The target is a DUF1834 family protein from Oxalobacteraceae, or possibly one domain of it: MNLQTPESKILSTFSAALAQAYPLRTVTRSLKDYAERQPAQLKAGVFTIVTVGQSGADVYDQTLKFMVVGQLQLHEKATGEAIEEIELVMAREVKTLVQRQLYGPLMRITGIDHSAQLETPYGWVSVAIECGPYDATEPLTVDETIGNLSDFLTFRADLDIAQPHQAAAEHDKWAADVPDFSTSQPDAQLHVTIPRSTP

The starting binder is a nanobody (VHH): QVQLVESGGGLVQAGGSLRLSCAASGSTSRIFLMGWYRQAPGKERELVAAILMEGGSTYYADSVKGRFTISRDNAKNTVYLQMNSLKPEDTAVYYCAAATRSGFFKYWGQGTQVTVSS

Residues are numbered sequentially along each chain, without an antibody numbering scheme. Every structure here is a prediction and every binding outcome is inferred from one, with nothing measured.

The site consists largely of the target's loops at Gln101 to Leu106 and Pro133 to Glu138, flanked by helical residues such as Lys9, Ile10, Thr13 and Arg100. At the start, the binder's CDR1 and CDR2 rest against the target's Leu106, Pro133 and Tyr134, while CDR3 spans both loops and reaches the helix bearing Ile10. The framework meets the target's Arg100, Gln101 and Leu102. The starting design is the first running best.

## Step 1: positions 102 and 105

Q: What happens when CDR3 takes p.Ser102Phe and p.Phe105Val together?

A: The variant is predicted to bind far worse, and both swaps are dropped. The binder's Ser102 only grazes the target's Pro105 and Tyr134, while its Phe105 lies against the target's Leu106. Adding a ring at one position and removing one at the other leaves no reliable pose, so neither swap can be singled out.

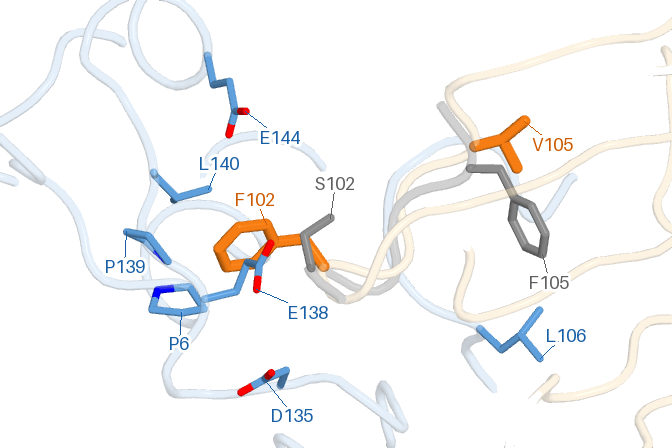
Close-up of p.Ser102Phe and p.Phe105Val with target Leu106, Asp135 and Glu138, showing old side chains in gray, new ones in orange and target residues in blue. Each close-up shows one of several predicted models, with close polar atoms joined by dashes; the text counts only contacts that most of the models share.

## Step 2: positions 102 and 106

Q: How does CDR3 take to p.Ser102Pro with p.Lys106Arg?

A: This is a far poorer predicted binder, so the start remains the running best. The binder's Lys106 has no stable contact to lose, and arginine keeps its charge. Proline restricts the backbone and might distort the loop, but the complex is too uncertain to confirm that.

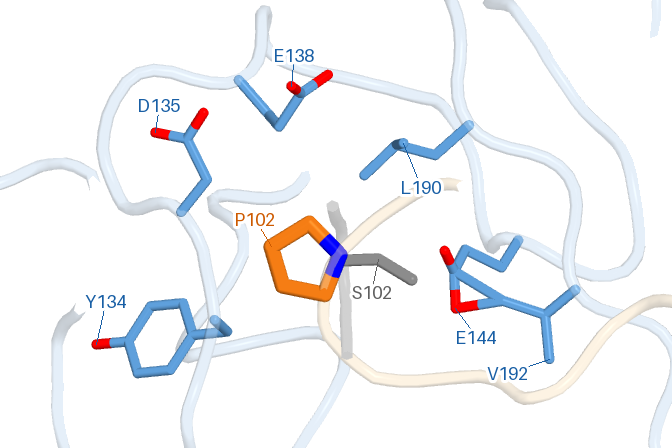
Close-up of p.Ser102Pro, laid onto the earlier design's pose, with target Tyr134, Asp135 and Glu138.

## Step 3: position 55

Q: What comes of p.Gly55Met, alone in CDR2?

A: The design is predicted to bind worse, and glycine stays. Neither residue touches the target consistently, so contacts do not explain the result. The pose moves, perhaps because the loop relies on glycine's backbone freedom.

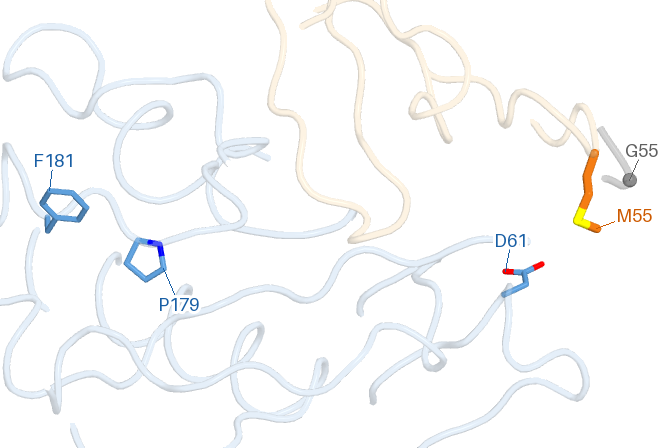
Close-up of p.Gly55Met with target Asp61, Pro179 and Phe181.

## Step 4: position 33

Q: And what about p.Leu33Met, alone in CDR1?

A: It gives a better predicted binder, which becomes the running best. The binder's leucine rests on the target's Leu106; in an adjusted pose, methionine keeps that contact and also reaches the target's Pro133. Its longer, flexible, nonpolar side chain probably covers more of this hydrophobic patch.

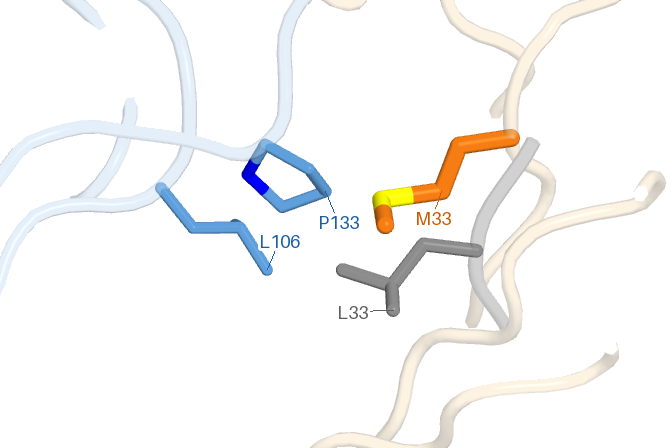
Close-up of p.Leu33Met with target Leu106 and Pro133.

## Step 5: positions 59 and 101

Q: With Met33 in place, how do p.Tyr59Thr in CDR2 and p.Arg101Asn in CDR3 fare?

A: Together they are predicted to bind far worse and are discarded. The binder's Tyr59 covers the target's Leu106 and Pro133. Its Arg101 lies against the target's Asp135 and Glu138, forming a salt bridge and a backbone-to-backbone hydrogen bond with Asp135. Both replacements are shorter, and asparagine has no charge to pair with those acids. Either change could explain why no dependable pose emerges.

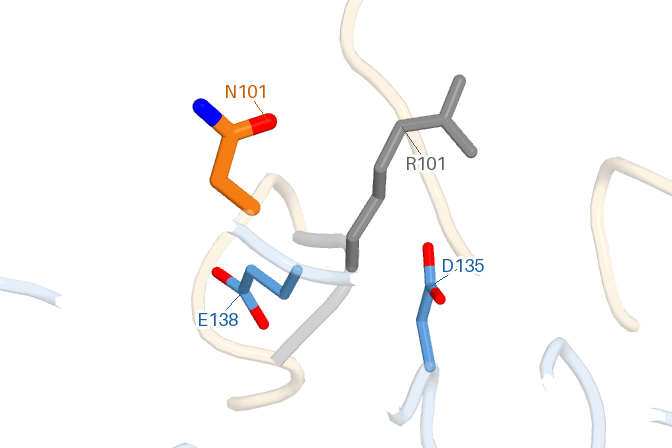
Close-up of p.Arg101Asn with target Asp135 and Glu138.

## Step 6: positions 59 and 104

Q: What if p.Tyr59Ile in CDR2 comes with p.Phe104Leu in CDR3?

A: The result is a far poorer predicted binder, and neither swap is kept. The binder's Phe104 spans the target's helical Lys9, Ile10 and Thr13 and its loop residues Gly104 and Pro105. The new side chains are hydrophobic but smaller than the rings they replace, which may be why the binder cannot be placed with confidence. The share of each swap is unknown.

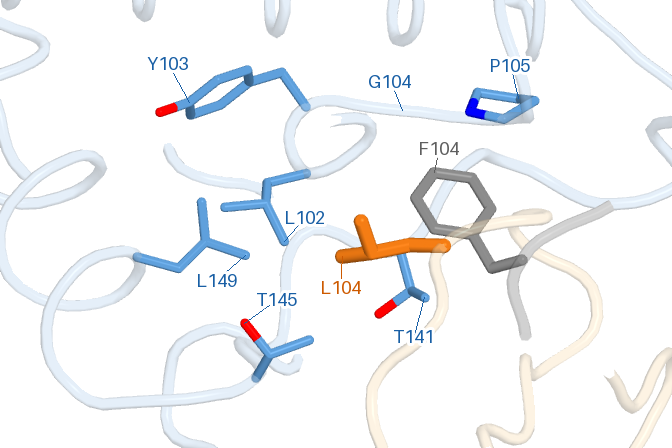
Close-up of p.Phe104Leu with target Leu102, Tyr103, Gly104 and Pro105.

## Step 7: positions 33 and 102

Q: What do two arginines do, p.Met33Arg in CDR1 and p.Ser102Arg in CDR3?

A: The variant is predicted to bind far worse, leaving the running best unchanged. The binder's Met33 sits on the target's nonpolar Leu106 and Pro133, a plausible mismatch for a charge. Its Ser102 brushes the target's Glu138, which might seem to invite arginine, but there is no trustworthy pose in which to judge either swap.

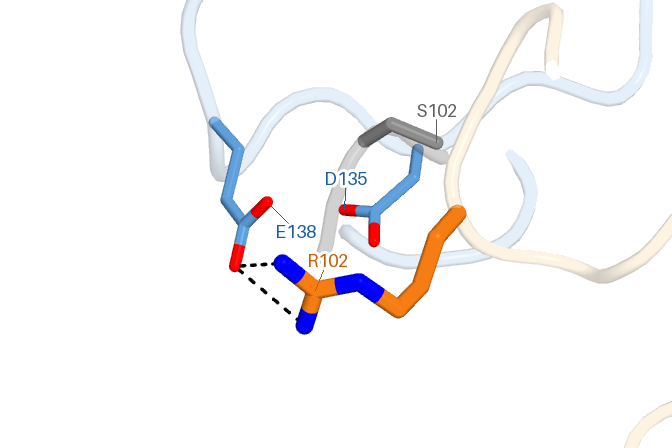
Close-up of p.Ser102Arg with target Asp135 and Glu138.

## Step 8: positions 32 and 102

Q: How about two valines, p.Phe32Val in CDR1 and p.Ser102Val in CDR3?

A: This pair makes a far poorer predicted binder and is set aside. The binder's Phe32 contacts the target's Tyr60, Pro133 and Tyr134, which valine may be too short to reach. Branching at binder position 102 could also hinder CDR3. The pose is uncertain, so both ideas remain conjecture.

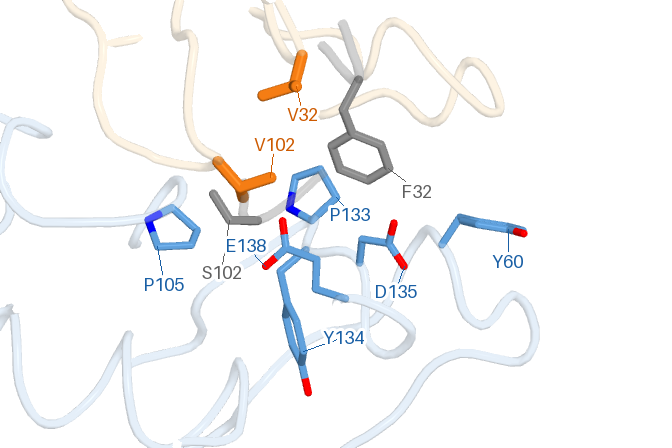
Close-up of p.Phe32Val and p.Ser102Val with target Tyr60, Pro133, Tyr134 and Glu138.

## Step 9: position 104

Q: What does p.Phe104Ile do by itself in CDR3?

A: The design is predicted to bind worse, so phenylalanine stays. As the pose shifts, isoleucine holds on to the target's Gly104 and Pro105 but loses Lys9, Ile10 and Thr13. This suggests that being hydrophobic is not enough here, and that the ring's reach lets it bridge loop and helix.

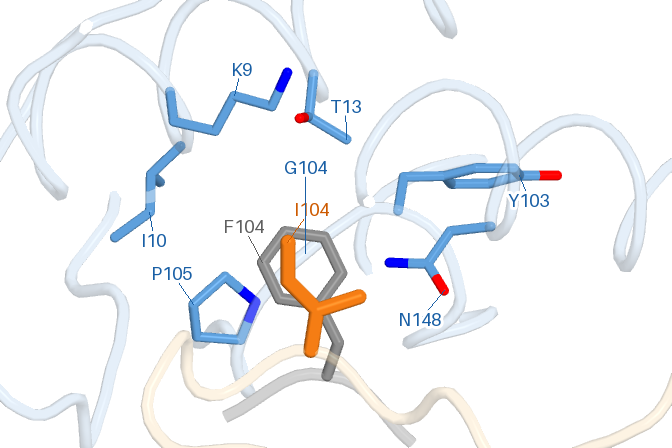
Close-up of p.Phe104Ile with target Lys9, Ile10, Thr13, Gly104 and Pro105.

## Step 10: positions 57 and 104

Q: Where do p.Ser57Tyr in CDR2 and p.Phe104Lys in CDR3 lead?

A: They lead to a far poorer predicted binder, with no credible pose, and both are dropped. The binder's Ser57 makes only glancing contact with the target's Asp61. Lysine replaces the bridging ring with a positive charge near the target's own Lys9. That looks unfavorable, though the bulky tyrosine may contribute too.

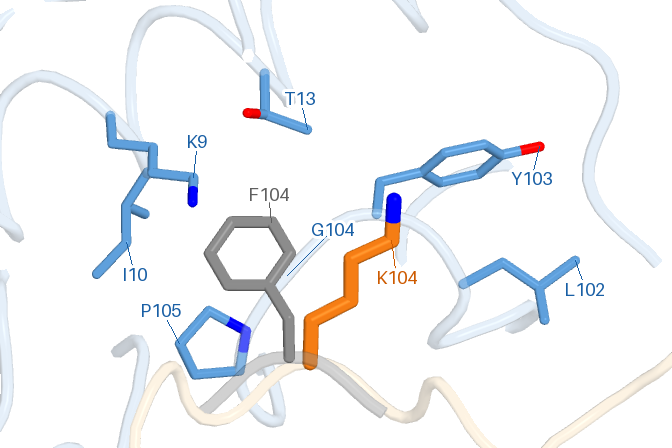
Close-up of p.Phe104Lys with target Lys9, Ile10, Thr13, Gly104 and Pro105.

## Step 11: positions 33 and 59

Q: What follows from p.Met33Trp in CDR1 with p.Tyr59Gln in CDR2?

A: This variant is predicted to bind better and takes over as the running best. Tryptophan keeps methionine's contacts with the target's Leu106 and Pro133. Glutamine keeps Leu106 and gives up Pro133, but its amide hydrogen-bonds to the target's Met107 backbone and to Arg108, against which it also packs.

The pose shifts as well: the binder's Arg30 gains a salt bridge with the target's Glu138, and its Leu47 gains a backbone-to-backbone hydrogen bond with the target's Arg100. A broad ring on the hydrophobic patch and an amide at the neighboring strand seem well matched, but the credit belongs to the pair.

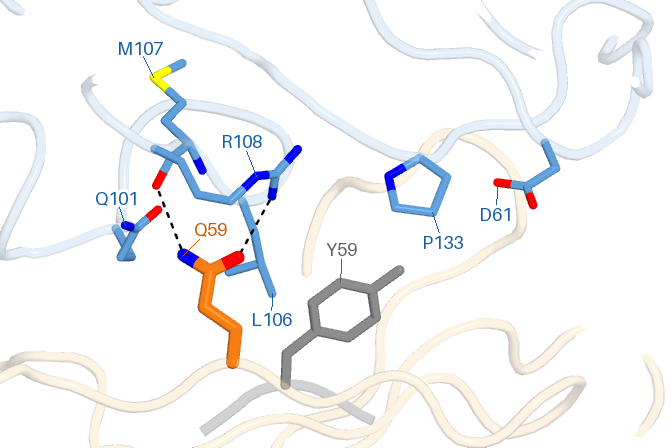
Close-up of p.Tyr59Gln with target Leu106, Met107, Arg108 and Pro133.

## Step 12: positions 32 and 105

Q: On that background, what is the effect of p.Phe32Met in CDR1 and p.Phe105Leu in CDR3?

A: A better predicted binder results, and both swaps enter the running best. The binder's Phe32 by now touches only the target's Tyr134, whereas methionine lies along Pro133, Tyr134 and Asp135. At binder position 105, leucine rests on the target's Leu102 where phenylalanine meets Leu106.

In the altered pose, the binder's Ala50 settles on the target's Leu106 and its Ser102 on Glu138. The binder's Trp33 loses the target's Pro133, and its Gln59 loses Leu106 and the hydrogen bond to Arg108. The more pliable side chains may allow a better overall fit, though neither is tested alone.

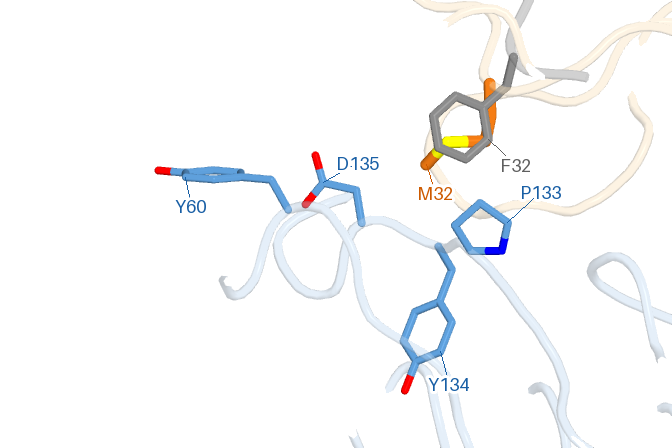
Close-up of p.Phe32Met with target Tyr60, Pro133, Tyr134 and Asp135.

## Step 13: position 103

Q: What difference does p.Gly103Ser make in CDR3?

A: The variant is predicted to bind far worse, and glycine is retained. The binder's Gly103 skims the target's Gly104, Pro105, Pro133 and Tyr134. Serine presses on Pro105, the pose moves, and the binder's Leu105 comes off the target's Leu102. There may be no room for a side chain between these loops, or CDR3 may need glycine's flexibility.

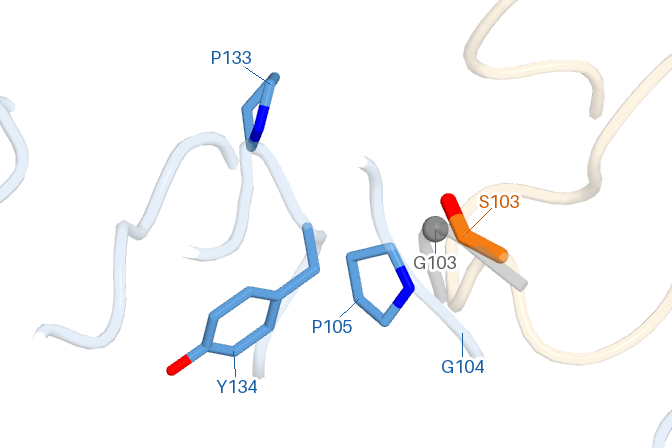
Close-up of p.Gly103Ser with target Gly104, Pro105, Pro133 and Tyr134.

## Step 14: position 102

Q: How does p.Ser102His fare alone in CDR3?

A: It makes a poorer predicted binder, so serine stays. Serine rests on the target's Glu138; histidine keeps that contact, adds Leu140 and hydrogen-bonds to the backbone of Glu138 and Pro139. In the shifted pose, the binder's Gln59 also regains its hydrogen bond and packing with the target's Arg108. These gains do not explain the decline, and they show that extra contacts need not improve a prediction.

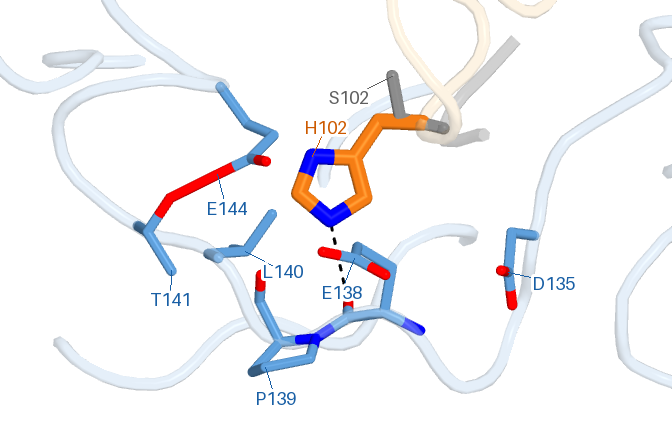
Close-up of p.Ser102His with target Glu138, Pro139 and Leu140.

## Step 15: positions 104 and 105

Q: What happens with neighboring CDR3 swaps, p.Phe104Gln and p.Leu105Met?

A: The design is predicted to bind far worse, and the running best stands. Glutamine touches only the target's Gly104, losing Pro105 and the helix, while methionine loses the target's Leu102 and finds no steady partner. The pose changes and the binder's Gln59 again bonds to the target's Arg108, which apparently cannot offset the lost hydrophobic packing.

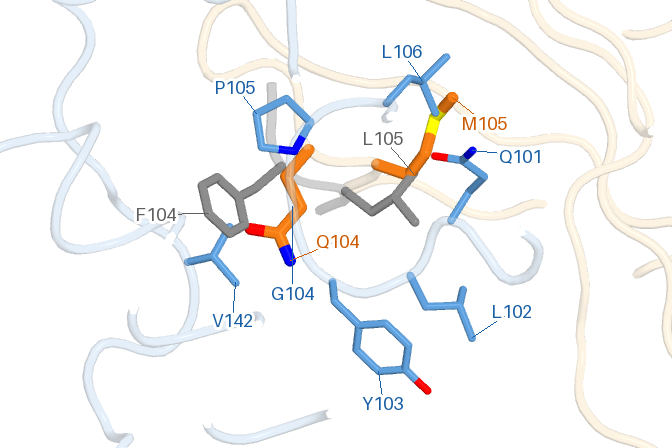
Close-up of p.Phe104Gln and p.Leu105Met with target Leu102, Gly104, Pro105 and Leu106.

## The overall best

The best design comes from step 12: QVQLVESGGGLVQAGGSLRLSCAASGSTSRIMWMGWYRQAPGKERELVAAILMEGGSTQYADSVKGRFTISRDNAKNTVYLQMNSLKPEDTAVYYCAAATRSGFLKYWGQGTQVTVSS

It differs from the start by p.Phe32Met, p.Leu33Trp, p.Tyr59Gln and p.Phe105Leu. It is predicted to bind far better than the start, and its interface is modelled with confidence.

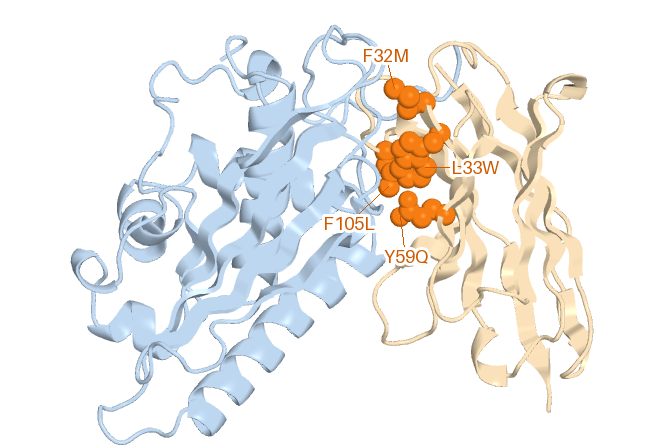
The whole final complex, with the target in pale blue, the binder in pale orange and side chains that differ from the start as orange spheres.

## What this target wants

In CDR3, the predictions favor phenylalanine at 104, bridging the target's Ile10 helix and Pro105 loop, and glycine at 103. Single swaps support both. They also favor serine at 102, where every replacement fares worse, although only histidine is tested alone. The binder's Arg101 and Arg30 supply positive charge to the target's Asp135 and Glu138, but their individual value is untested.

Over the target's Leu106, the predictions favor a large hydrophobic residue at binder position 33: methionine improves on leucine, and tryptophan succeeds as part of a pair. Also on paired evidence, they favor glutamine at binder position 59 for the target's Met107 backbone, methionine at 32 along the target's Pro133 to Asp135, and leucine at 105 against the target's Leu102. The unaltered framework residues Tyr37, Glu44, Leu47 and Trp108 complete the interface at the target's Arg100 to Leu102.

The predictions argue against smaller or polar replacements for the binder's Phe104, extra bulk at 102 and swaps at Gly55 or Gly103. More tentatively, they discourage a charge at binder position 33 and short, branched side chains at 32, 59 and 105.